User: The target is an IS110 family transposase from Streptococcus pneumoniae.

Target sequence: MDNQVDLKYYIWRYSHALCGIDVAKNKHDVTALNVSGKTVLKPLTFSNNKAGFELLDLSLRQLNQDYLIALEDTGHYAFNLLNFLHEQGYKVYTY

Starting nanobody, numbered sequentially along the chain: EVKLVESGGGLVQPGGSLRLSCAASGSSSRFFIMGWYRQTPGKQRDLVADILANGRTNYGDSVKGRFTISRDNTKNTVYLQMNSLKPEDTAVYYCYGVNVRFREYWGQGTQVTVSS

Computed backbone of the complex, before any changes:
């Protein structure tokens, strides 16, 4: 079922590989794909605090790709994460 | 359990119009991408259109200018307005959604038949 949707148009349109963050109250999950749409970072849970954000940053920096990070704007739950991502210079798509 | 429920398929004359709808249930989270593929027997499924939560769209070449995709994020619902229908648009149309973890969810498919 998964991997039947062709994401190459959006990777091309944004000139970045895709990373998604599933935002929750106390923790978040991150999944990252390469430019071919293959998973290169399996879901990794990190805490909704500075230590968790630093783990995310380290994990993404090791993947040697520029990422567009997508996440749902859930208000308060995402606020500190979004600030961190902007401070670190990530390209972020919120919806 | 997440379910995608499609409606609006049917038989229509060439030059006619149909509007497909697809509503997601069982999830409080919005899909990152919603869209439509179509498939005719013996062929691979083709992208018809998809749409990001912010409204950015992507269309298959054969439907540009004739089909319009839209979505209502408050209802987690996607729509496909199909105008100027041709016999080659005859297919099973599958709704899909992709969440932020890149998991794909698919509807059951709805038959669209364009014939005199």
């Amino acid at each position: 079922m998964d991997n039947q949707v062709d994401l190459k148009y959006y990777i091309w349109r944004y000139s970045h590989a895709l990373c998604g963050i599933d935002v929750a109250k106390n923790k978040h999950d991150v999944t990252a794909l390469n430019v071919s749409g293959k998973t290169v970072l399996k879901p990794l849970t990190f805490s909704n605090n500075k230590a968790g954000f630093e783990l995310l940053d380290l994990s993404l920096r090791q993947l040697n790709q520029d990422y567009l990070i997508a996440l749902e704007d859930t208000g308060h739950y995402a606020f500190n994460l979004l600030n961190f991502l902007h401070e670190q210079g990530y390209k972020v798509y919120t919806y | 359990e997440v379910k995608l429920v499609e409606s609006g398929g049917g038989l229509v004359q060439p030059g006619g119009s149909l509007r497909l709808s697809c509503a997601a249930s069982g999830s409080s989270s919005r899909f990152f991408i919603m869209g439509w593929y179509r498939q005719t027997p013996g062929k691979q499924r083709d992208l018809v259109a998809d749409i990001l939560a912010n409204g950015r769209t992507n269309y298959g070449d054969s439907v540009k200018g004739r089909f319009t995709i839209s979505r209502d994020n408050t209802k987690n619902t996607v729509y496909l307005q199909m105008n100027s229908l041709k016999p080659e648009d005859t297919a099973v149309y599958y709704c899909y959604g992709v969440n932020v973890r890149f998991r794909e969810y698919w509807g059951q498919g709805t038959q669209v038949t364009v014939s005199s």

Model: Every structure and outcome here is a computer prediction, not a measurement.

User: The binder's Ala53, in CDR2, rests against target Tyr95 and hydrogen-bonds to Tyr93 through its backbone. What does A53Y do?

Model: The variant ranks lower. Tyr53 still meets target Tyr95, but the hydrogen bond goes, and binder Phe32 and Leu52 lose touch with target Tyr93. The large ring probably displaces its neighbors.

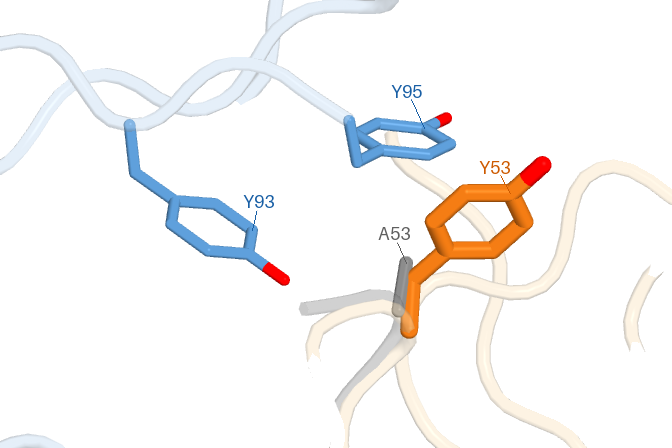
A53Y beside target Tyr93 and Tyr95, with the old side chain gray, the new one orange and target residues blue. The close-ups each come from a single predicted structure, whose polar contacts are dashed; some don't hold up in repeat predictions, and the text doesn't count them.

User: Binder Asp50, also in CDR2, lies against target Tyr10 and hydrogen-bonds to it. How does D50S fare?

Model: Its rank is about the same. Serine makes less contact but keeps the hydrogen bond, so the charge seems dispensable in this design.

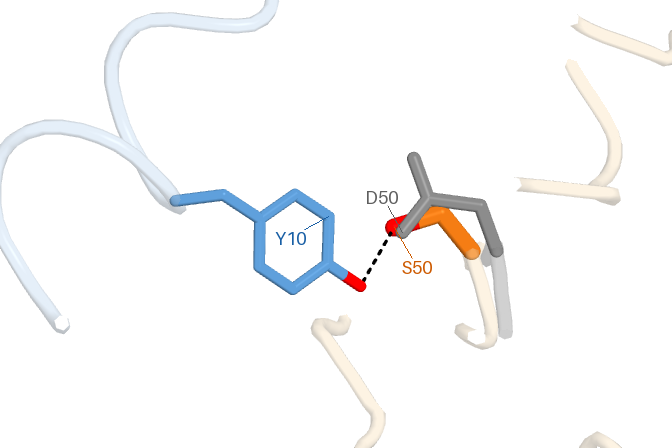
D50S with target Tyr10.

User: What about L52W? This CDR2 leucine sits among target Tyr10, Tyr14 and Tyr93.

Model: It ranks far lower. Tryptophan keeps those contacts and reaches target Leu68, while binder Arg56 loses its packing with target Arg13. The indole may be too bulky for the space between the tyrosines.

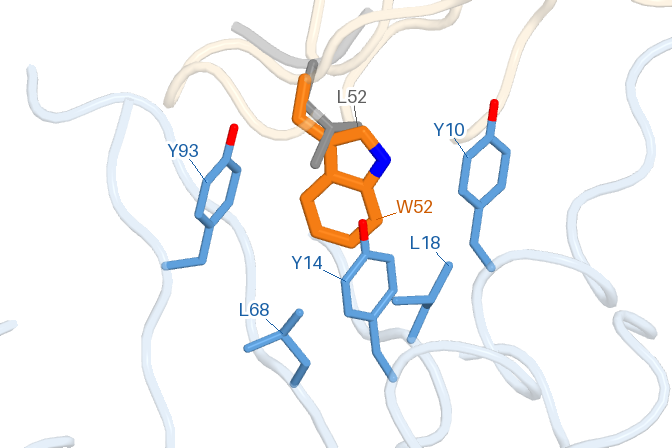
L52W among target Tyr10, Tyr14, Leu68 and Tyr93.

User: In CDR3, binder Arg101 forms salt bridges with target Asp22 and Asp29. What happens with R101M?

Model: This variant ranks higher and becomes the incumbent. Methionine stays beside both aspartates and adds target Val30, Thr31 and Pro43. Exposed salt bridges often gain little over contact with water, so a flexible nonpolar chain covering more surface may be worth more.

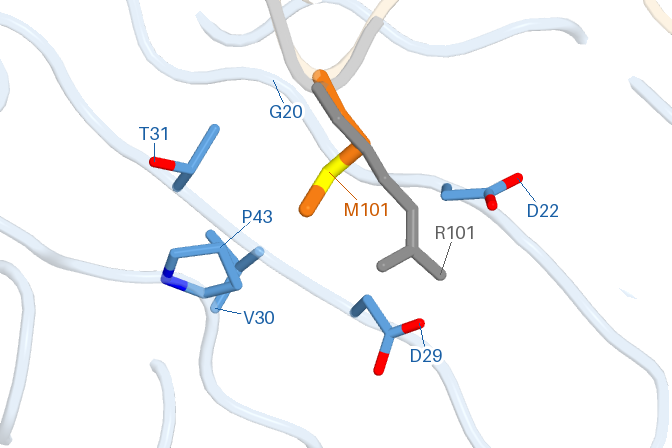
R101M with target Asp22, Asp29, Val30, Thr31 and Pro43.

User: In that incumbent, binder Leu52 touches target Tyr10 and Tyr14. And L52F?

Model: The rank drops. Phenylalanine meets the same tyrosines, but binder Asn54 and Glu104 lose hydrogen bonds to target Tyr93 and Asn3, respectively. As with tryptophan, extra bulk appears to unsettle the surrounding fit.

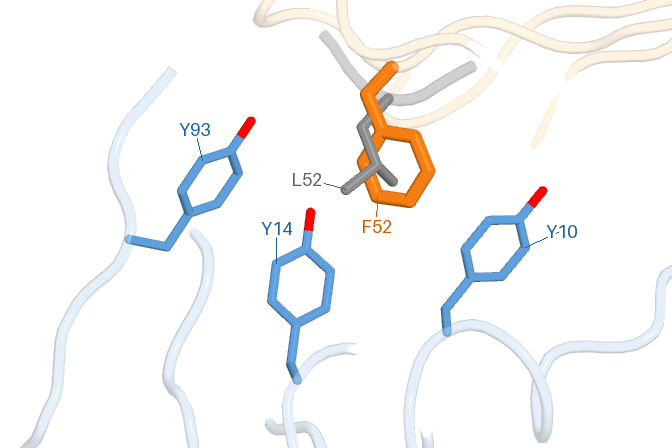
L52F near target Tyr10, Tyr14 and Tyr93.

User: Consider I51V/F102L. Binder Ile51 in CDR2 only grazes target Tyr10, while Phe102 in CDR3 nestles against target Leu7, Leu18, Cys19, Gly20, Thr31 and Leu33.

Model: The pair ranks far lower. The binder shifts, Val51 has no steady contact, and Leu102 loses target Leu7 and Cys19. Poorer filling of this largely nonpolar patch is plausible, though the variant cannot separate the substitutions.

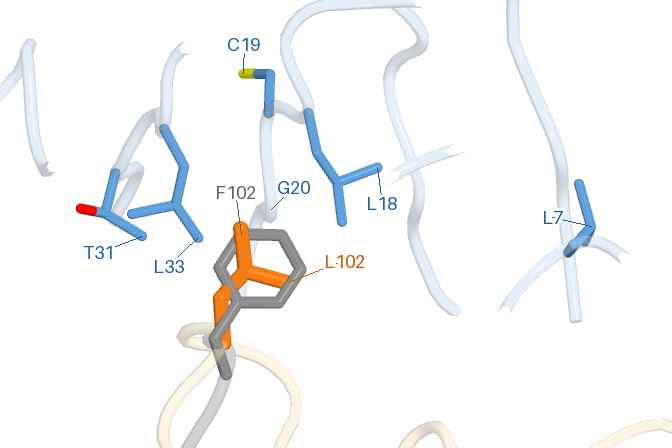
F102L with target Leu7, Leu18, Cys19, Gly20, Thr31 and Leu33.

User: Binder Phe32, in CDR1, contacts target Ala70, Tyr93 and Tyr95. How does F32Y compare?

Model: It falls far below the incumbent, and the prediction finds no reliable placement for the binder. There may be no room or partner for the added hydroxyl, but no contacts are available to check that.

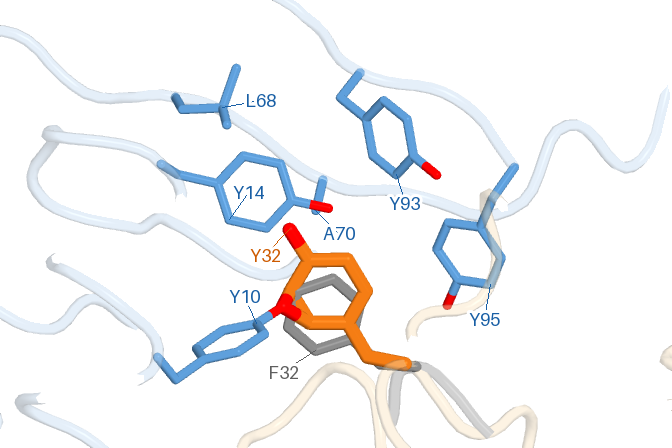
F32Y with target Tyr14, Ala70, Tyr93 and Tyr95.

User: What of N54G/V98L? Binder Asn54 in CDR2 touches target Tyr93 and bonds to it through the backbone, and Val98 in CDR3 touches target Val5.

Model: Together they rank higher, and both carry forward. Gly54 keeps the backbone hydrogen bond, while Leu98 meets target Leu7 instead of Val5. Glycine may ease the CDR2 turn and leucine may fill more space, but neither can be credited alone.

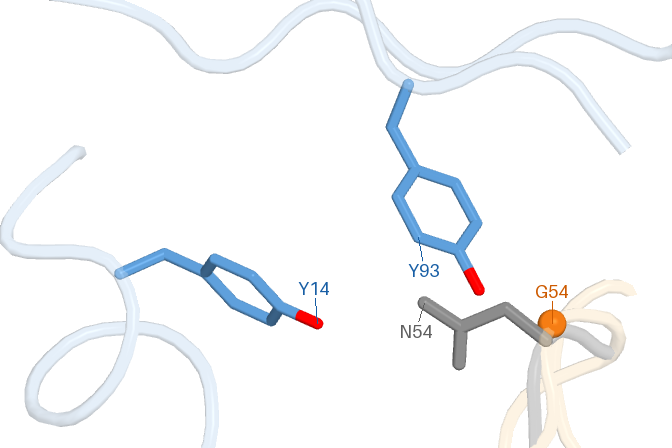
N54G near target Tyr14 and Tyr93.

User: Binder Leu52 now contacts target Tyr10, Tyr14 and Tyr93. What does L52D do?

Model: It ranks higher, making it the new incumbent. Asp52 hydrogen-bonds to target Tyr14 and Tyr93, and binder Asp50 switches from target Tyr10 to Tyr9. Tyrosines offer hydroxyls as well as rings, so a compact acceptor probably suits this spot better than the larger nonpolar residues.

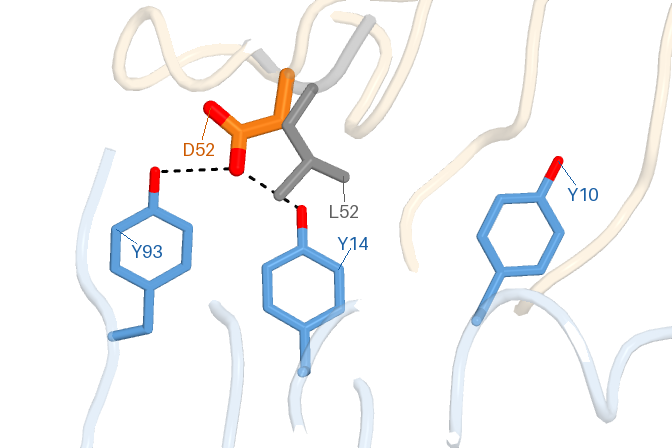
L52D among target Tyr10, Tyr14 and Tyr93.

User: And F102Q, where the binder's ring covers target Leu7, Leu18, Gly20, Thr31 and Leu33?

Model: That one ranks lower. Glutamine hydrogen-bonds to the backbone of target Leu18 but packs only against Leu33. The new bond apparently cannot repay the lost nonpolar contact.

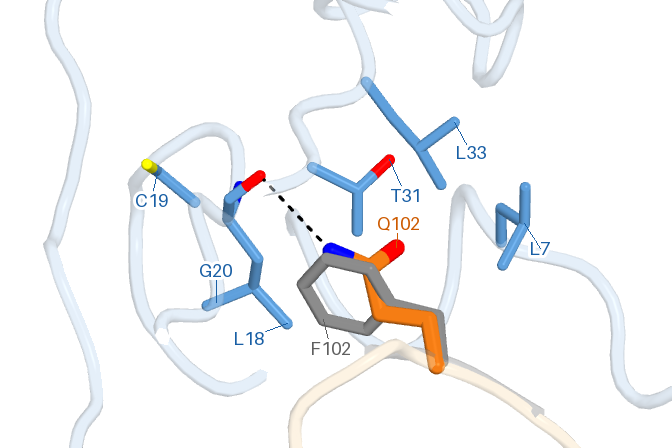
F102Q with target Leu7, Leu18, Gly20, Thr31 and Leu33.

User: How about I33Q/E104H? Binder Ile33 in CDR1 touches target Tyr10. Glu104 in CDR3 touches target Asn3 and hydrogen-bonds to the backbone of Gln4 and Val5.

Model: The ranking hardly moves, so the incumbent stays. Gln33 keeps target Tyr10 and adds a hydrogen bond to Tyr14. His104 gives up the backbone bonds and lies against target Gln4, Val5 and Leu7. Gains and losses may cancel.

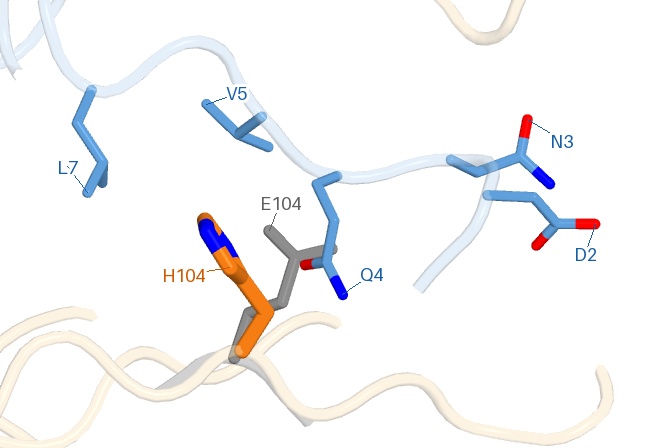
E104H beside target Asn3, Gln4, Val5 and Leu7.

User: Take N58Q/F102P. Binder Asn58 in CDR2 hydrogen-bonds to target Tyr9 and touches Arg13, and Phe102 covers the patch around target Leu18.

Model: This variant ranks much lower. Gln58 touches target Tyr9 without the bond, Pro102 retains only target Leu7 and Leu33, and binder Asp52 parts from target Tyr93. Proline likely underfills the patch and constrains the loop, although either substitution could contribute.

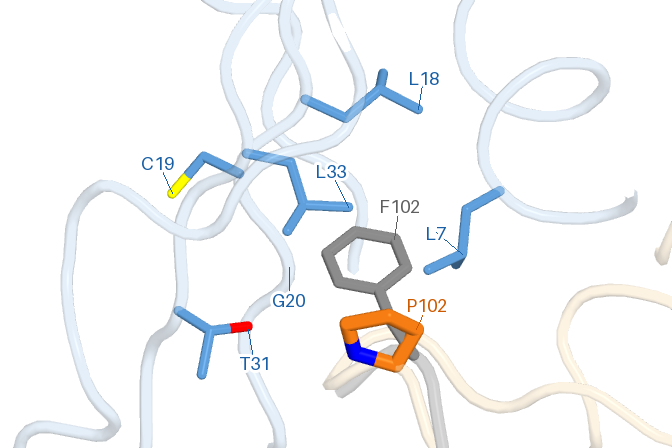
F102P with target Leu7, Leu18, Gly20, Thr31 and Leu33.

User: Binder Tyr96, at the base of CDR3, contacts target Val5 and Tyr10 and hydrogen-bonds to the latter. What follows from Y96F?

Model: A lower rank. Phe96 keeps target Val5 but loses Tyr10 entirely, which suggests that the hydroxyl holds this contact together.

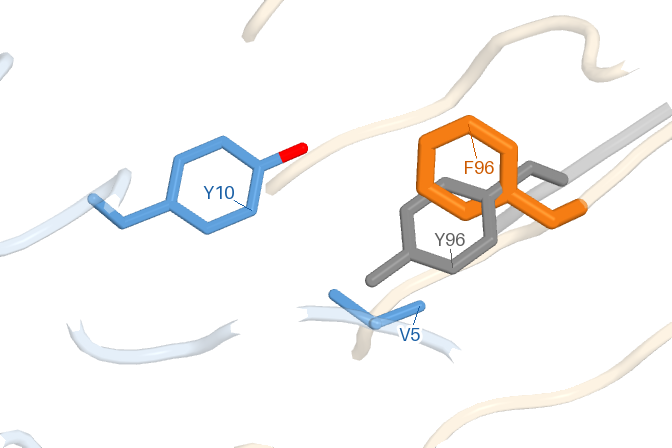
Y96F with target Val5 and Tyr10.

User: What about D50E/E104V? Binder Asp50 now hydrogen-bonds to target Tyr9 and forms a salt bridge with Arg13, while Glu104 bonds to the backbone of target Gln4 and Val5.

Model: The pair ranks below the incumbent. Glu50 trades its partners for target Tyr10, Val104 merely touches target Val5, and binder Asp52 loses target Tyr93. Lost polar contacts at either site could be responsible.

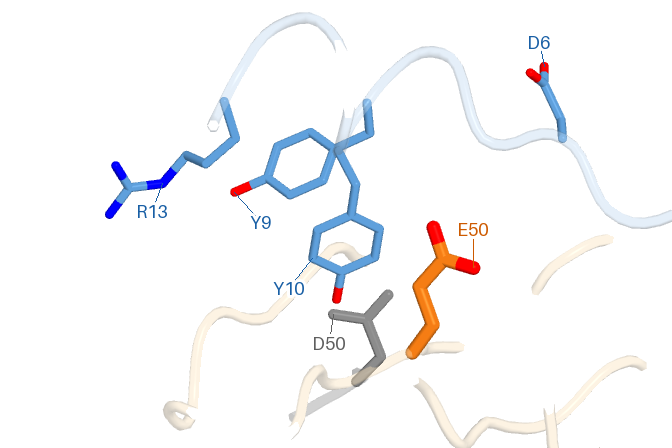
D50E near target Tyr9, Tyr10 and Arg13.

User: Binder Arg56, in CDR2, leans on target Tyr93 and hydrogen-bonds to Arg13 through its backbone. How does R56E fare?

Model: It ranks about level. The contact with target Tyr93 goes but the backbone bond survives the charge reversal, so the side chain probably matters little.

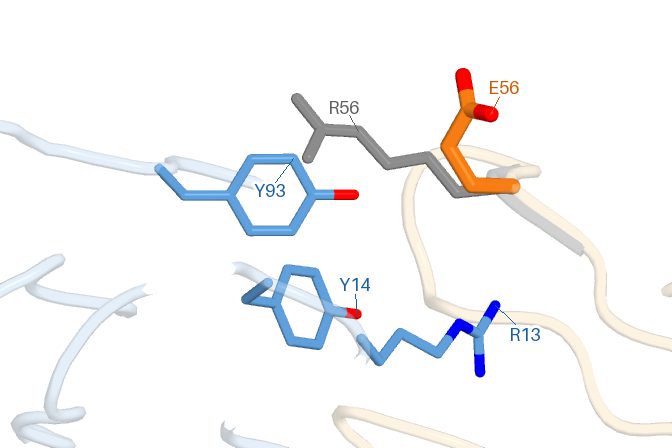
R56E near target Arg13, Tyr14 and Tyr93.

User: And T57L, at a CDR2 position that just brushes target Arg13?

Model: There is no real change in rank. Leucine is equally peripheral, which may explain why, although binder Gly54 loses its bond to target Tyr93.

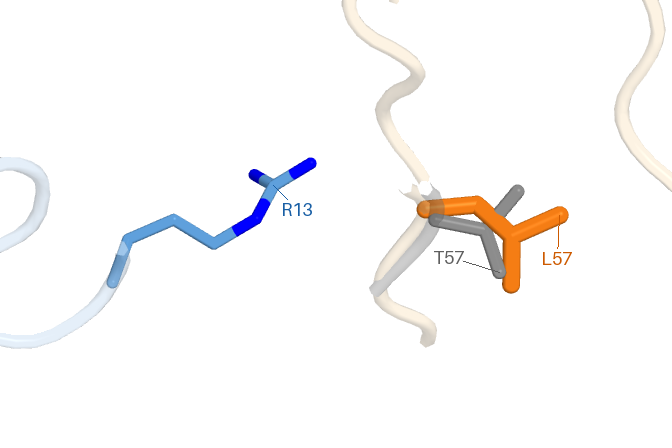
T57L beside target Arg13.

User: What does F102L do alone, given the binder ring's contacts with target Leu7, Leu18, Gly20, Thr31 and Leu33?

Model: It ranks lower. Leucine reaches only target Thr31 and Leu33, so being nonpolar seems insufficient without the ring's breadth. The drop is smaller than with I51V/F102L, but the incumbent has changed since then, so the difference cannot be assigned to I51V.

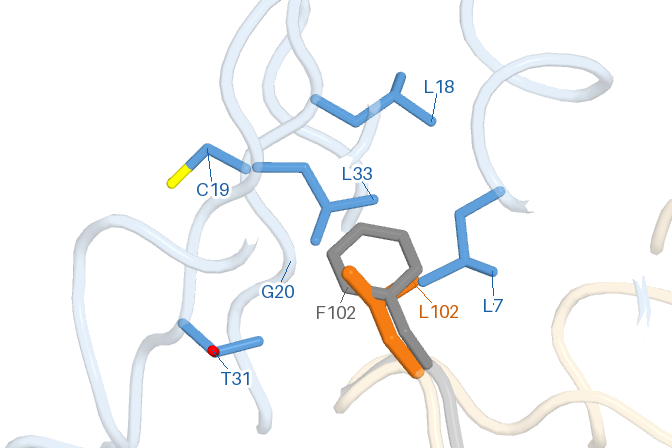
F102L with target Leu7, Leu18, Gly20, Thr31 and Leu33.

User: Binder Phe32 now touches target Tyr14, Ala70, Tyr93 and Tyr95. What happens with F32L?

Model: The variant roughly ties the incumbent. Leucine loses target Ala70 but keeps the tyrosines. Set beside F32Y, this suggests the site takes a nonpolar side chain no larger than phenylalanine, aromatic or not.

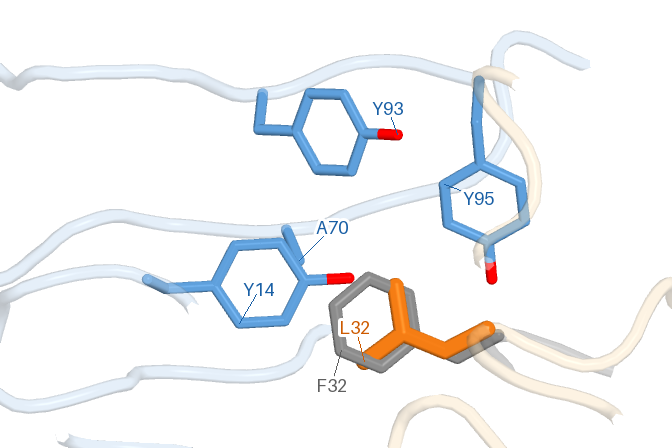
F32L with target Tyr14, Ala70, Tyr93 and Tyr95.

User: Binder Ser29, in CDR1, makes only glancing contact with target Asp22 and Glu72. How does S29I compare?

Model: It ranks far lower, with no dependable binding pose predicted. Serine's slight contacts do not explain this. A branched nonpolar residue might distort CDR1 or sit poorly beside the acids.

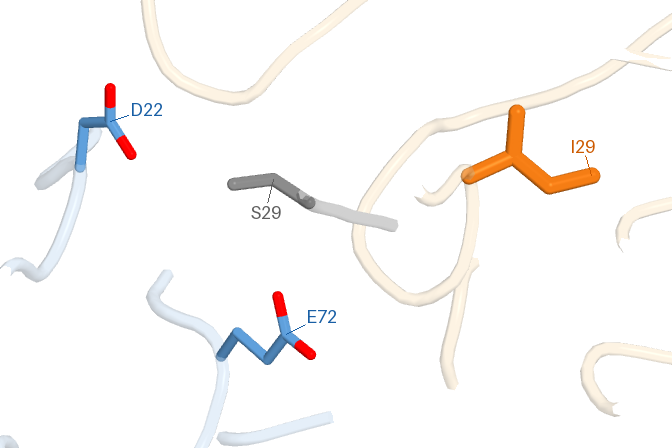
S29I, overlaid on the earlier design's pose, near target Asp22 and Glu72.

User: Which design comes out best overall?

Model: The one carrying L52D/N54G/V98L/R101M, which ranks far higher than the start and has a confidently predicted interface.

Its sequence: EVKLVESGGGLVQPGGSLRLSCAASGSSSRFFIMGWYRQTPGKQRDLVADIDAGGRTNYGDSVKGRFTISRDNTKNTVYLQMNSLKPEDTAVYYCYGLNVMFREYWGQGTQVTVSS

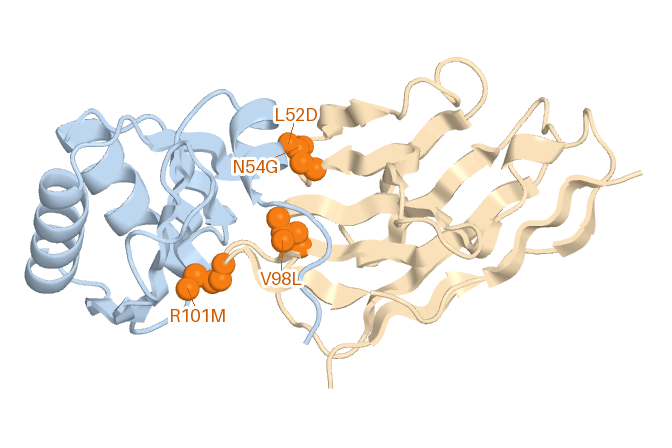
The final complex, with the target pale blue, the binder pale orange and side chains that differ from the start as orange spheres.

User: What does this target want from a binder?

Model: The predictions favor nonpolar coverage of the target's strands by CDR3. Binder Phe102 spans the patch around target Leu18, Gly20 and Leu33, and every variant replacing it ranks lower. At binder position 101, methionine reaching target Val30, Thr31 and Pro43 is preferred to a salt-bridging arginine.

Around the target's tyrosines, they favor modest size and well-placed hydrogen bonds: binder Asp52 for target Tyr14 and Tyr93, binder Tyr96 for target Tyr10, a small residue at 53, and phenylalanine or leucine at 32. Binder Gly54 and Leu98 are supported only as a pair. Binder Arg30 forms a salt bridge with target Glu72, but its importance is untested.

Binder positions 56 and 57 look tolerant. The predictions disfavor aromatic bulk at 52 or 53, tyrosine at 32, isoleucine at 29, and giving up either the hydroxyl at 96 or the ring at 102.